The target is a bacterial plasmid maintenance system killer protein, and the binder is a nanobody (VHH).

Target sequence: MELVYASKKVEEQCTDLKAAKKLFAGSSKLAVSLIARVNALEQAVVLKDIVVQRQFHFHKLLNKNGKNLDGLFAIDVKARQDPWRIILRPLDEDNEQFKPCNIDEIAGIVEIVRIEEVSRHYE

Starting nanobody sequence: QWQLVESGGGLVQAGGSLRLSCTASGFEVKYHKTGWYRQTAGNEREWVAFIKNKGRTKYADSVKGRFTISRDNAKNTVYLQMNSLKPEDTAVYYCAAKDGALDSPSWGQGTPVTVSS

The site on the target includes the stretch from Glu2 to Glu11, which runs from a strand through a loop into a helix. It also takes in a largely acidic loop from Leu91 to Lys99 and the strand residues Arg89 and Arg114. Numbering is sequential along each chain, with no antibody numbering scheme applied. All structures and binding outcomes here are computed predictions, and none has been measured in an experiment. Each candidate is compared with its parent sequence, the best design up to that point.

The binder's Tyr31, in CDR1, lies against target residues 5 to 8 and Glu11, hydrogen bonding to Glu11 and, through its backbone, to Arg114. Asn53, in CDR2, touches the target's Val4 and hydrogen bonds to Asn95. Would you expect Y31K/N53G to help this binder engage the target? No, it is predicted to hinder engagement severely. No reliable binding pose emerges, and the blame cannot be divided between the two substitutions.

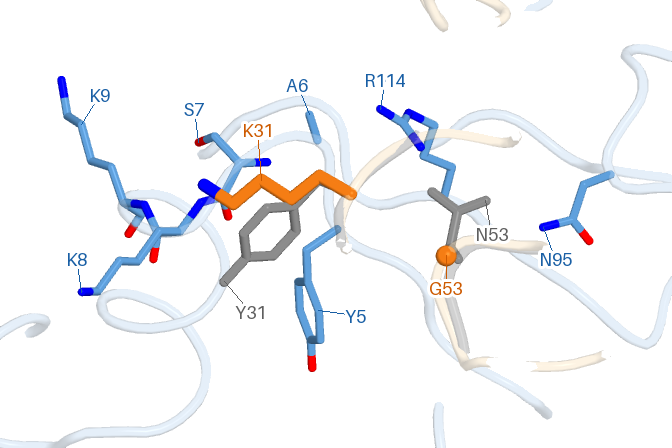
Y31K/N53G is laid onto the parent's pose, with old side chains in gray, new ones in orange and target residues, including Tyr5, Lys8 and Asn95, in blue. Throughout, dashed lines are the polar contacts of just the one model drawn; the text follows the consensus of the predictions, so the two can differ.

Lys98, in the binder's CDR3, rests against the target's Glu96 and forms a salt bridge with it. If we make K98V, do we lose predicted affinity? Yes, predicted affinity falls. Valine makes no lasting contact with the target, probably because it has neither the reach nor the charge to pair with the glutamate.

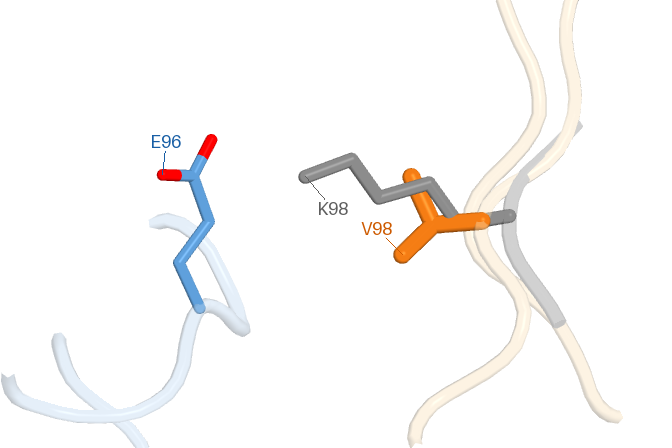
K98V is shown with the target's Glu96.

The binder's Tyr31 spans the target's Tyr5 to Lys8 and hydrogen bonds to Glu11. With Y31H, does the modelled binder become less sticky toward the target? Yes, it is predicted to be far less sticky. The complex cannot be modelled with confidence. Histidine is aromatic too, but its smaller, more polar ring may be unable to cover the same surface.

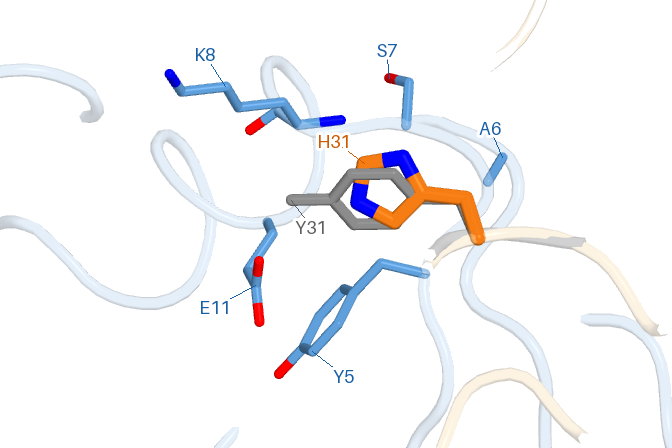
Y31H is laid onto the parent's pose beside the target's Tyr5 to Lys8 and Glu11.

Asp103, in CDR3, forms a salt bridge with the target's Lys99. Would you expect D103L to help engagement? No, predicted engagement seems about the same, and the parent sequence is retained. Leucine finds no steady partner on the target, which suggests that the salt bridge contributes little.

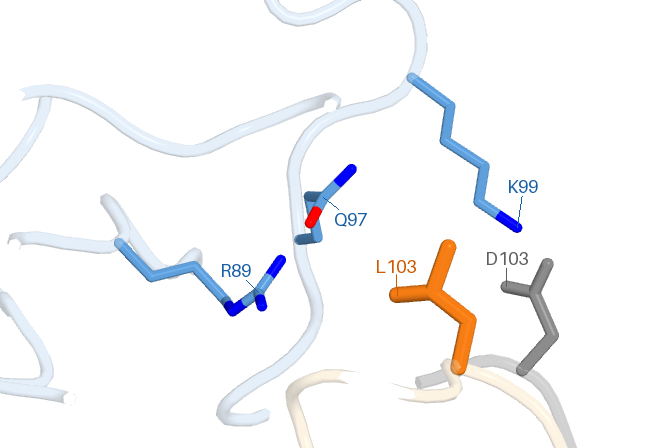
D103L is shown with the target's Arg89, Gln97 and Lys99.

If we make Y31L, removing the binder's ring from target residues 5 to 8 and its hydroxyl from Glu11, do we lose predicted affinity? Yes, computed affinity falls sharply. There is no trustworthy pose to inspect, but a hydrophobic side chain alone appears insufficient here.

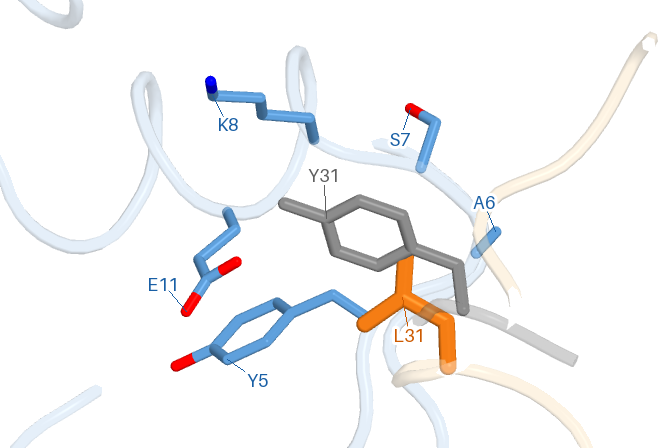
Y31L is shown with the target's Tyr5 to Lys8 and Glu11.

While the binder's Tyr31 bonds to the target's Glu11, Lys52 in CDR2 touches the target's Asp94 and Asn95 and hydrogen bonds to the Glu93 backbone. With Y31E/K52D, does the modelled binder become less sticky? Yes, it is predicted to be much less sticky. It settles into no convincing pose. Both new carboxylates would face acidic target residues, so repulsion is plausible, though neither substitution is tested alone.

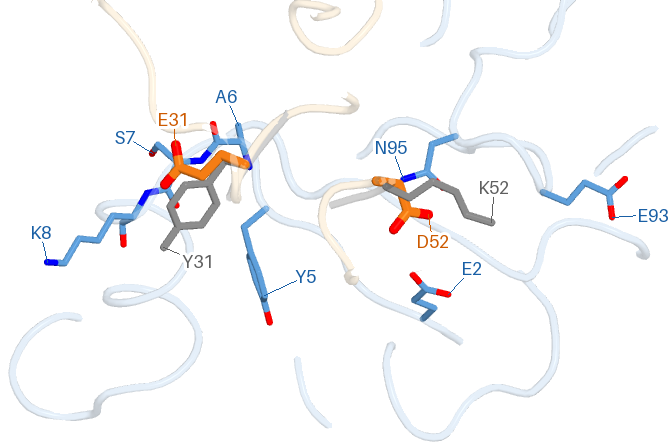
Y31E/K52D is laid onto the parent's pose near target residues including Tyr5, Lys8, Glu93 and Asn95.

Gly100, in CDR3, only grazes the target's Arg114. Would you expect G100L to help the binder engage? Yes, it is predicted to help greatly. Leu100 nestles against the target's Arg89, Leu91 and Arg114, probably burying nonpolar surface on the leucine and arginine side chains that glycine leaves uncovered. This candidate becomes the parent sequence.

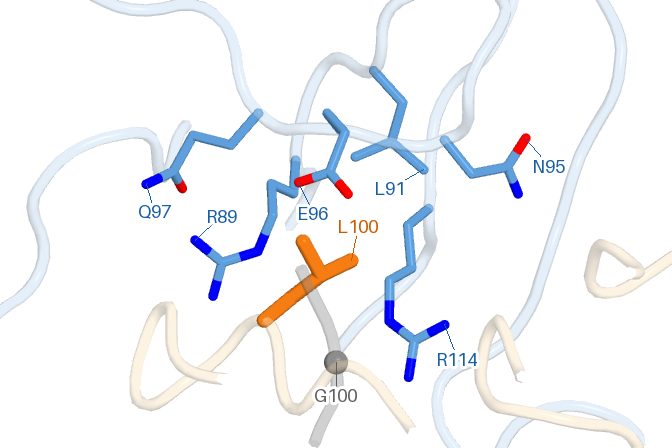
G100L is shown with target residues including Arg89, Leu91 and Arg114.

The binder's Asn53 touches the target's Val4 and hydrogen bonds to Asn95. If we make N53H, do we lose predicted affinity? No, predicted affinity is roughly kept. Histidine preserves the Val4 contact without the hydrogen bond, so that bond looks dispensable. The substitution is not carried forward.

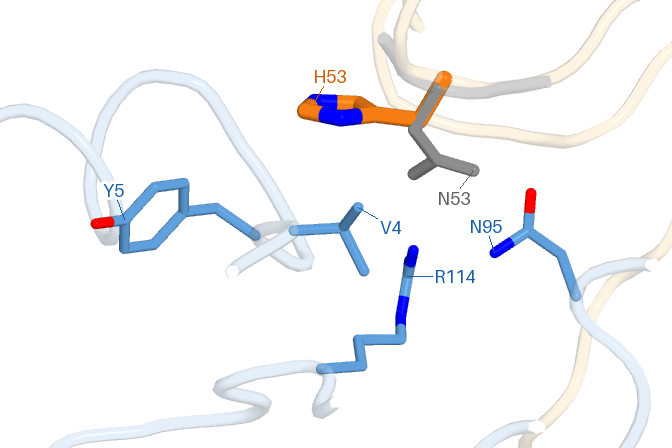
N53H is shown with the target's Val4, Tyr5, Asn95 and Arg114.

The binder's Lys52 reaches along the target's Asp94 and Asn95 to the Glu93 backbone. With K52V, does the modelled binder become less sticky? No, it is predicted to become stickier. Valine touches only Asn95, but its neighbors adjust. The binder's Arg56 takes over the hydrogen bond to the Glu93 backbone, and Asn53 now bonds to Asn95 through its own backbone. A compact nonpolar residue may let CDR2 fit the target loop better. K52V joins G100L in the parent sequence.

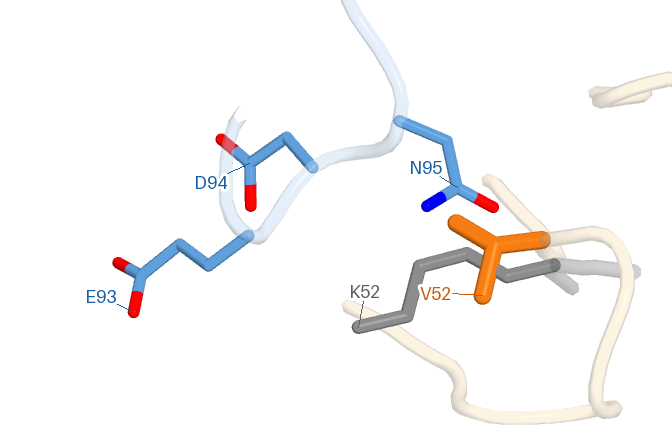
K52V is shown with the target's Glu93, Asp94 and Asn95.

The binder's Lys98 holds a salt bridge with the target's Glu96. Would you expect K98R to help engagement? No, predicted engagement seems largely unaffected, so the parent sequence stays. Arginine keeps the bridge and adds packing against Glu96, but it sits near the target's positive Lys99, and the binder's Leu100 loses touch with Leu91 and Arg114. These effects may cancel.

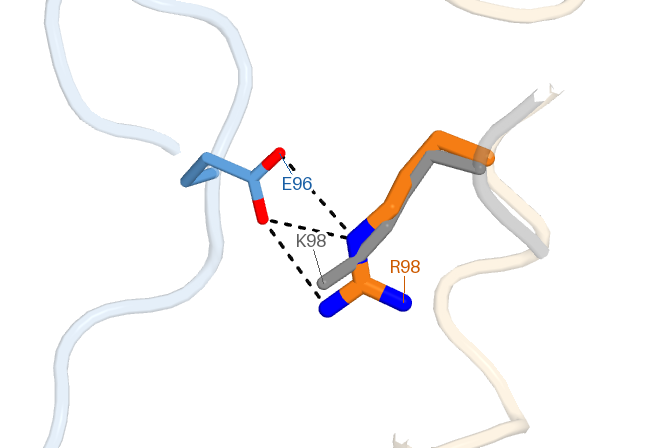
K98R is shown with the target's Glu96.

His32, in CDR1, makes only glancing contact with the target's Ala6 and Arg114. If we make H32L, do we lose predicted affinity? Yes, modelled affinity drops. Leu32 just brushes Arg114, and the binder's Leu100 no longer packs against that residue. In CDR2, Asn53 trades its backbone hydrogen bond to the target's Asn95 for a side-chain one, and Arg56 also bonds to Asn95. Histidine may help organize the interface around Arg114 in a way that leucine cannot.

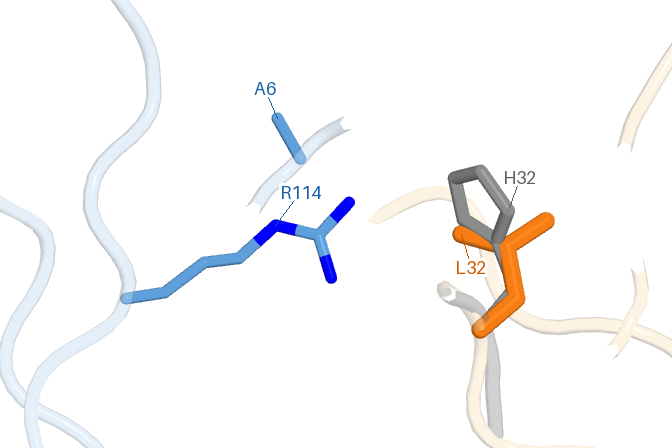
H32L is shown with the target's Ala6 and Arg114.

The binder's Val52 sits against the target's Asn95. With V52T, does the modelled binder become less sticky? Yes, it is predicted to be less sticky. Threonine still touches Asn95, while the binder's Leu100 loses contact with the target's Leu91. The local contacts do not explain the decline, though the similar shapes of valine and threonine suggest that the added polarity is unwelcome.

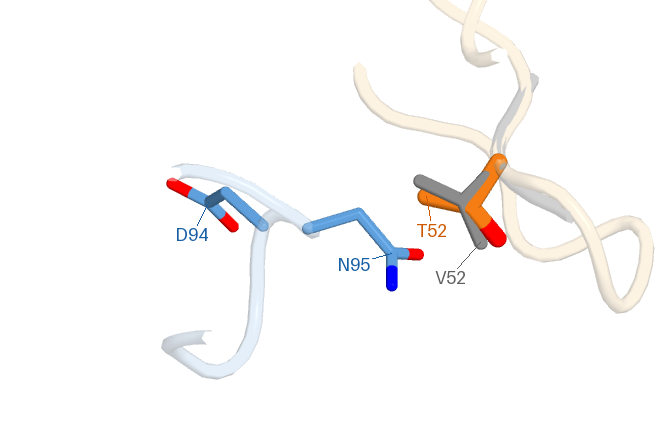
V52T is shown with the target's Asp94 and Asn95.

The binder's Tyr31 both covers target residues 5 to 8 and hydrogen bonds to Glu11. Would you expect Y31W to help engagement? No, it is predicted to hinder it greatly. Tryptophan touches the same residues and keeps the backbone bond to Arg114, but the hydrogen bond to Glu11 disappears. The binder's Lys30 also loses its salt bridge to Glu11, and Leu100 parts from the target's Leu91 and Arg114. The larger ring probably disturbs the seating of the binder.

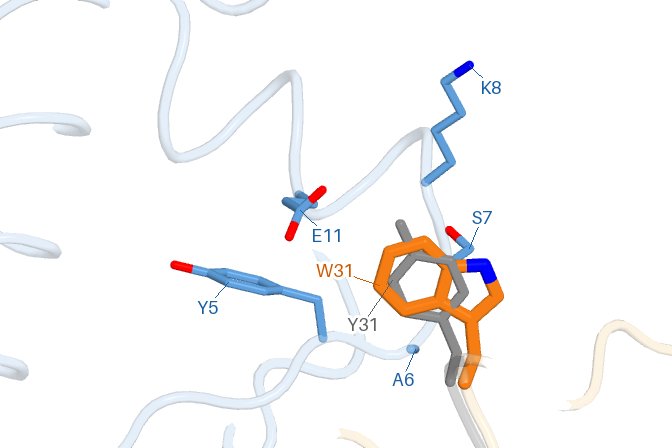
Y31W is shown with the target's Tyr5 to Lys8 and Glu11.

In CDR3, Lys98 pairs with the target's Glu96, while Pro105 has no consistent target contact. If we make K98R/P105Y, do we lose predicted affinity? No, the prediction is that we gain it. Arg98 packs against Glu96 and keeps the salt bridge, again close to the target's Lys99, and Tyr105 only skims Glu96. Since K98R alone makes little difference to the same parent sequence, the gain seems to need P105Y, by itself or together with the arginine. So light a contact hardly explains it, and a change in CDR3 shape is one possibility. Both substitutions enter the parent sequence.

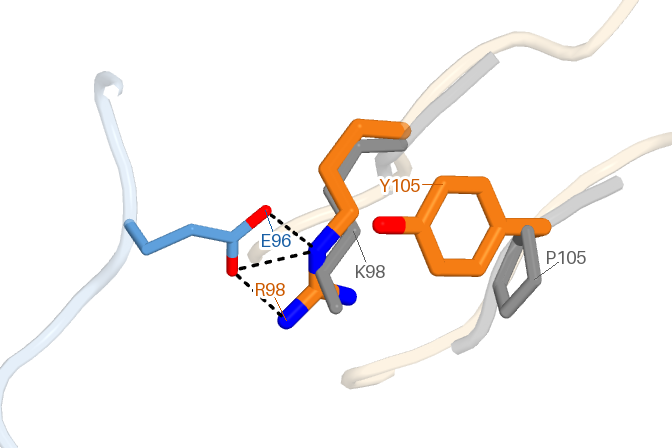
K98R/P105Y is shown with the target's Glu96.

The binder's Tyr31 still lies across target residues 5 to 8 and bonds to Glu11. With Y31T, does the modelled binder become less sticky? Yes, its predicted grip weakens. Threonine touches the target's Ala6 and Ser7, hydrogen bonds to the Ala6 backbone and keeps the backbone bond to Arg114, while the binder's Glu28 gains a bond to the Lys8 backbone. However, position 31 no longer reaches Tyr5, Lys8 or Glu11. The target's Arg114 also loses a hydrogen bond from the binder's His32 and packing from Leu100. The new bonds apparently compensate only in part for the missing ring.

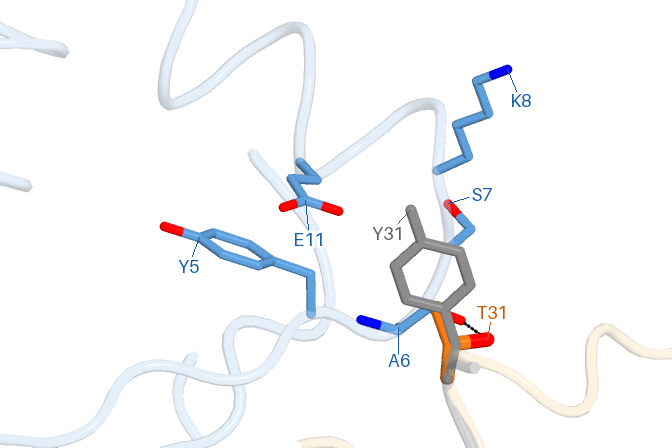
Y31T is shown with the target's Tyr5 to Lys8 and Glu11.

Lys54, in CDR2, rests on the target's Glu2 and Val4, just ahead of the stretch covered by the binder's Tyr31. Would you expect Y31K/K54D to help engagement? No, predicted engagement is far poorer. No dependable pose is found. Losing the tyrosine could be enough, and an aspartate near Glu2 might add repulsion, but this candidate cannot separate the two.

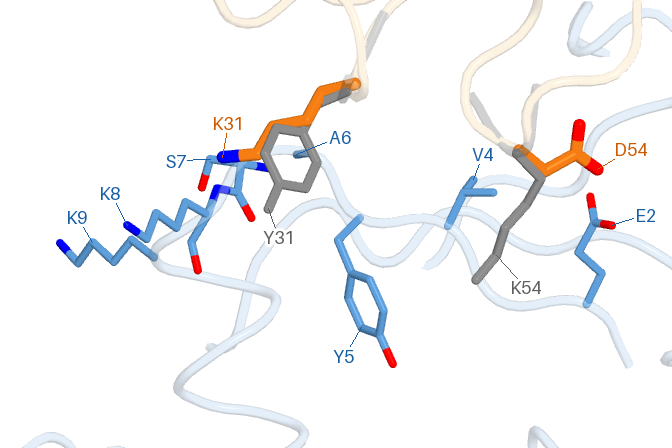
Y31K/K54D is laid onto the parent's pose near target residues including Glu2, Val4, Tyr5 and Lys8.

The binder's Val52 contacts only the target's Asn95. If we make V52F, do we lose predicted affinity? Yes, computed affinity falls. Phenylalanine reaches Asp94 as well as Asn95, but the binder's Phe50 loses its own contact with Asp94, and Arg56 loses its salt bridge to the target's Glu2. The bulky ring likely crowds its neighbors, and the parent sequence keeps valine.

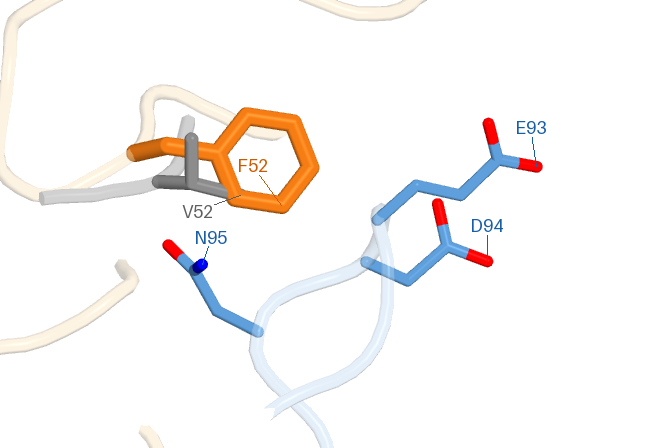
V52F is shown with the target's Glu93, Asp94 and Asn95.

The best design in the series carries K52V/K98R/G100L/P105Y. It is predicted to bind far better than the starting nanobody, and its interface is modelled with confidence.

Final nanobody sequence: QWQLVESGGGLVQAGGSLRLSCTASGFEVKYHKTGWYRQTAGNEREWVAFIVNKGRTKYADSVKGRFTISRDNAKNTVYLQMNSLKPEDTAVYYCAARDLALDSYSWGQGTPVTVSS

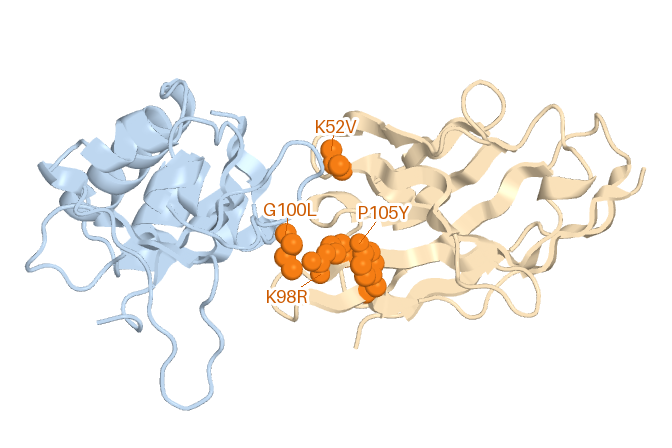
The final complex is shown with the target in pale blue, the binder in pale orange and the side chains that differ from the start as orange spheres.

For this target, the predictions favor tyrosine at binder position 31, with its ring across the target's Tyr5 to Lys8 and its hydroxyl at Glu11. They also favor leucine at 100 to cover the target's Arg89, Leu91 and Arg114. Around these two, they prefer histidine at 32, a compact nonpolar valine at 52 and a long, positive side chain at 98 for the target's Glu96, with arginine doing best when accompanied by tyrosine at 105.

The binder's Lys30, Lys33, Arg56 and Lys58 pair with the target's Glu11, Glu96, Glu2 and Asp94, respectively, though their individual worth is untested. Binder positions 53 and 103 each tolerate the one single substitution tried. The predictions argue against replacing Tyr31, even with another aromatic residue, against leucine at 32, against removing the charge at 98, and against extra bulk or polarity at 52. Acidic side chains facing the target's acidic residues also look unfavorable, although that evidence comes only from candidates that lose Tyr31 as well.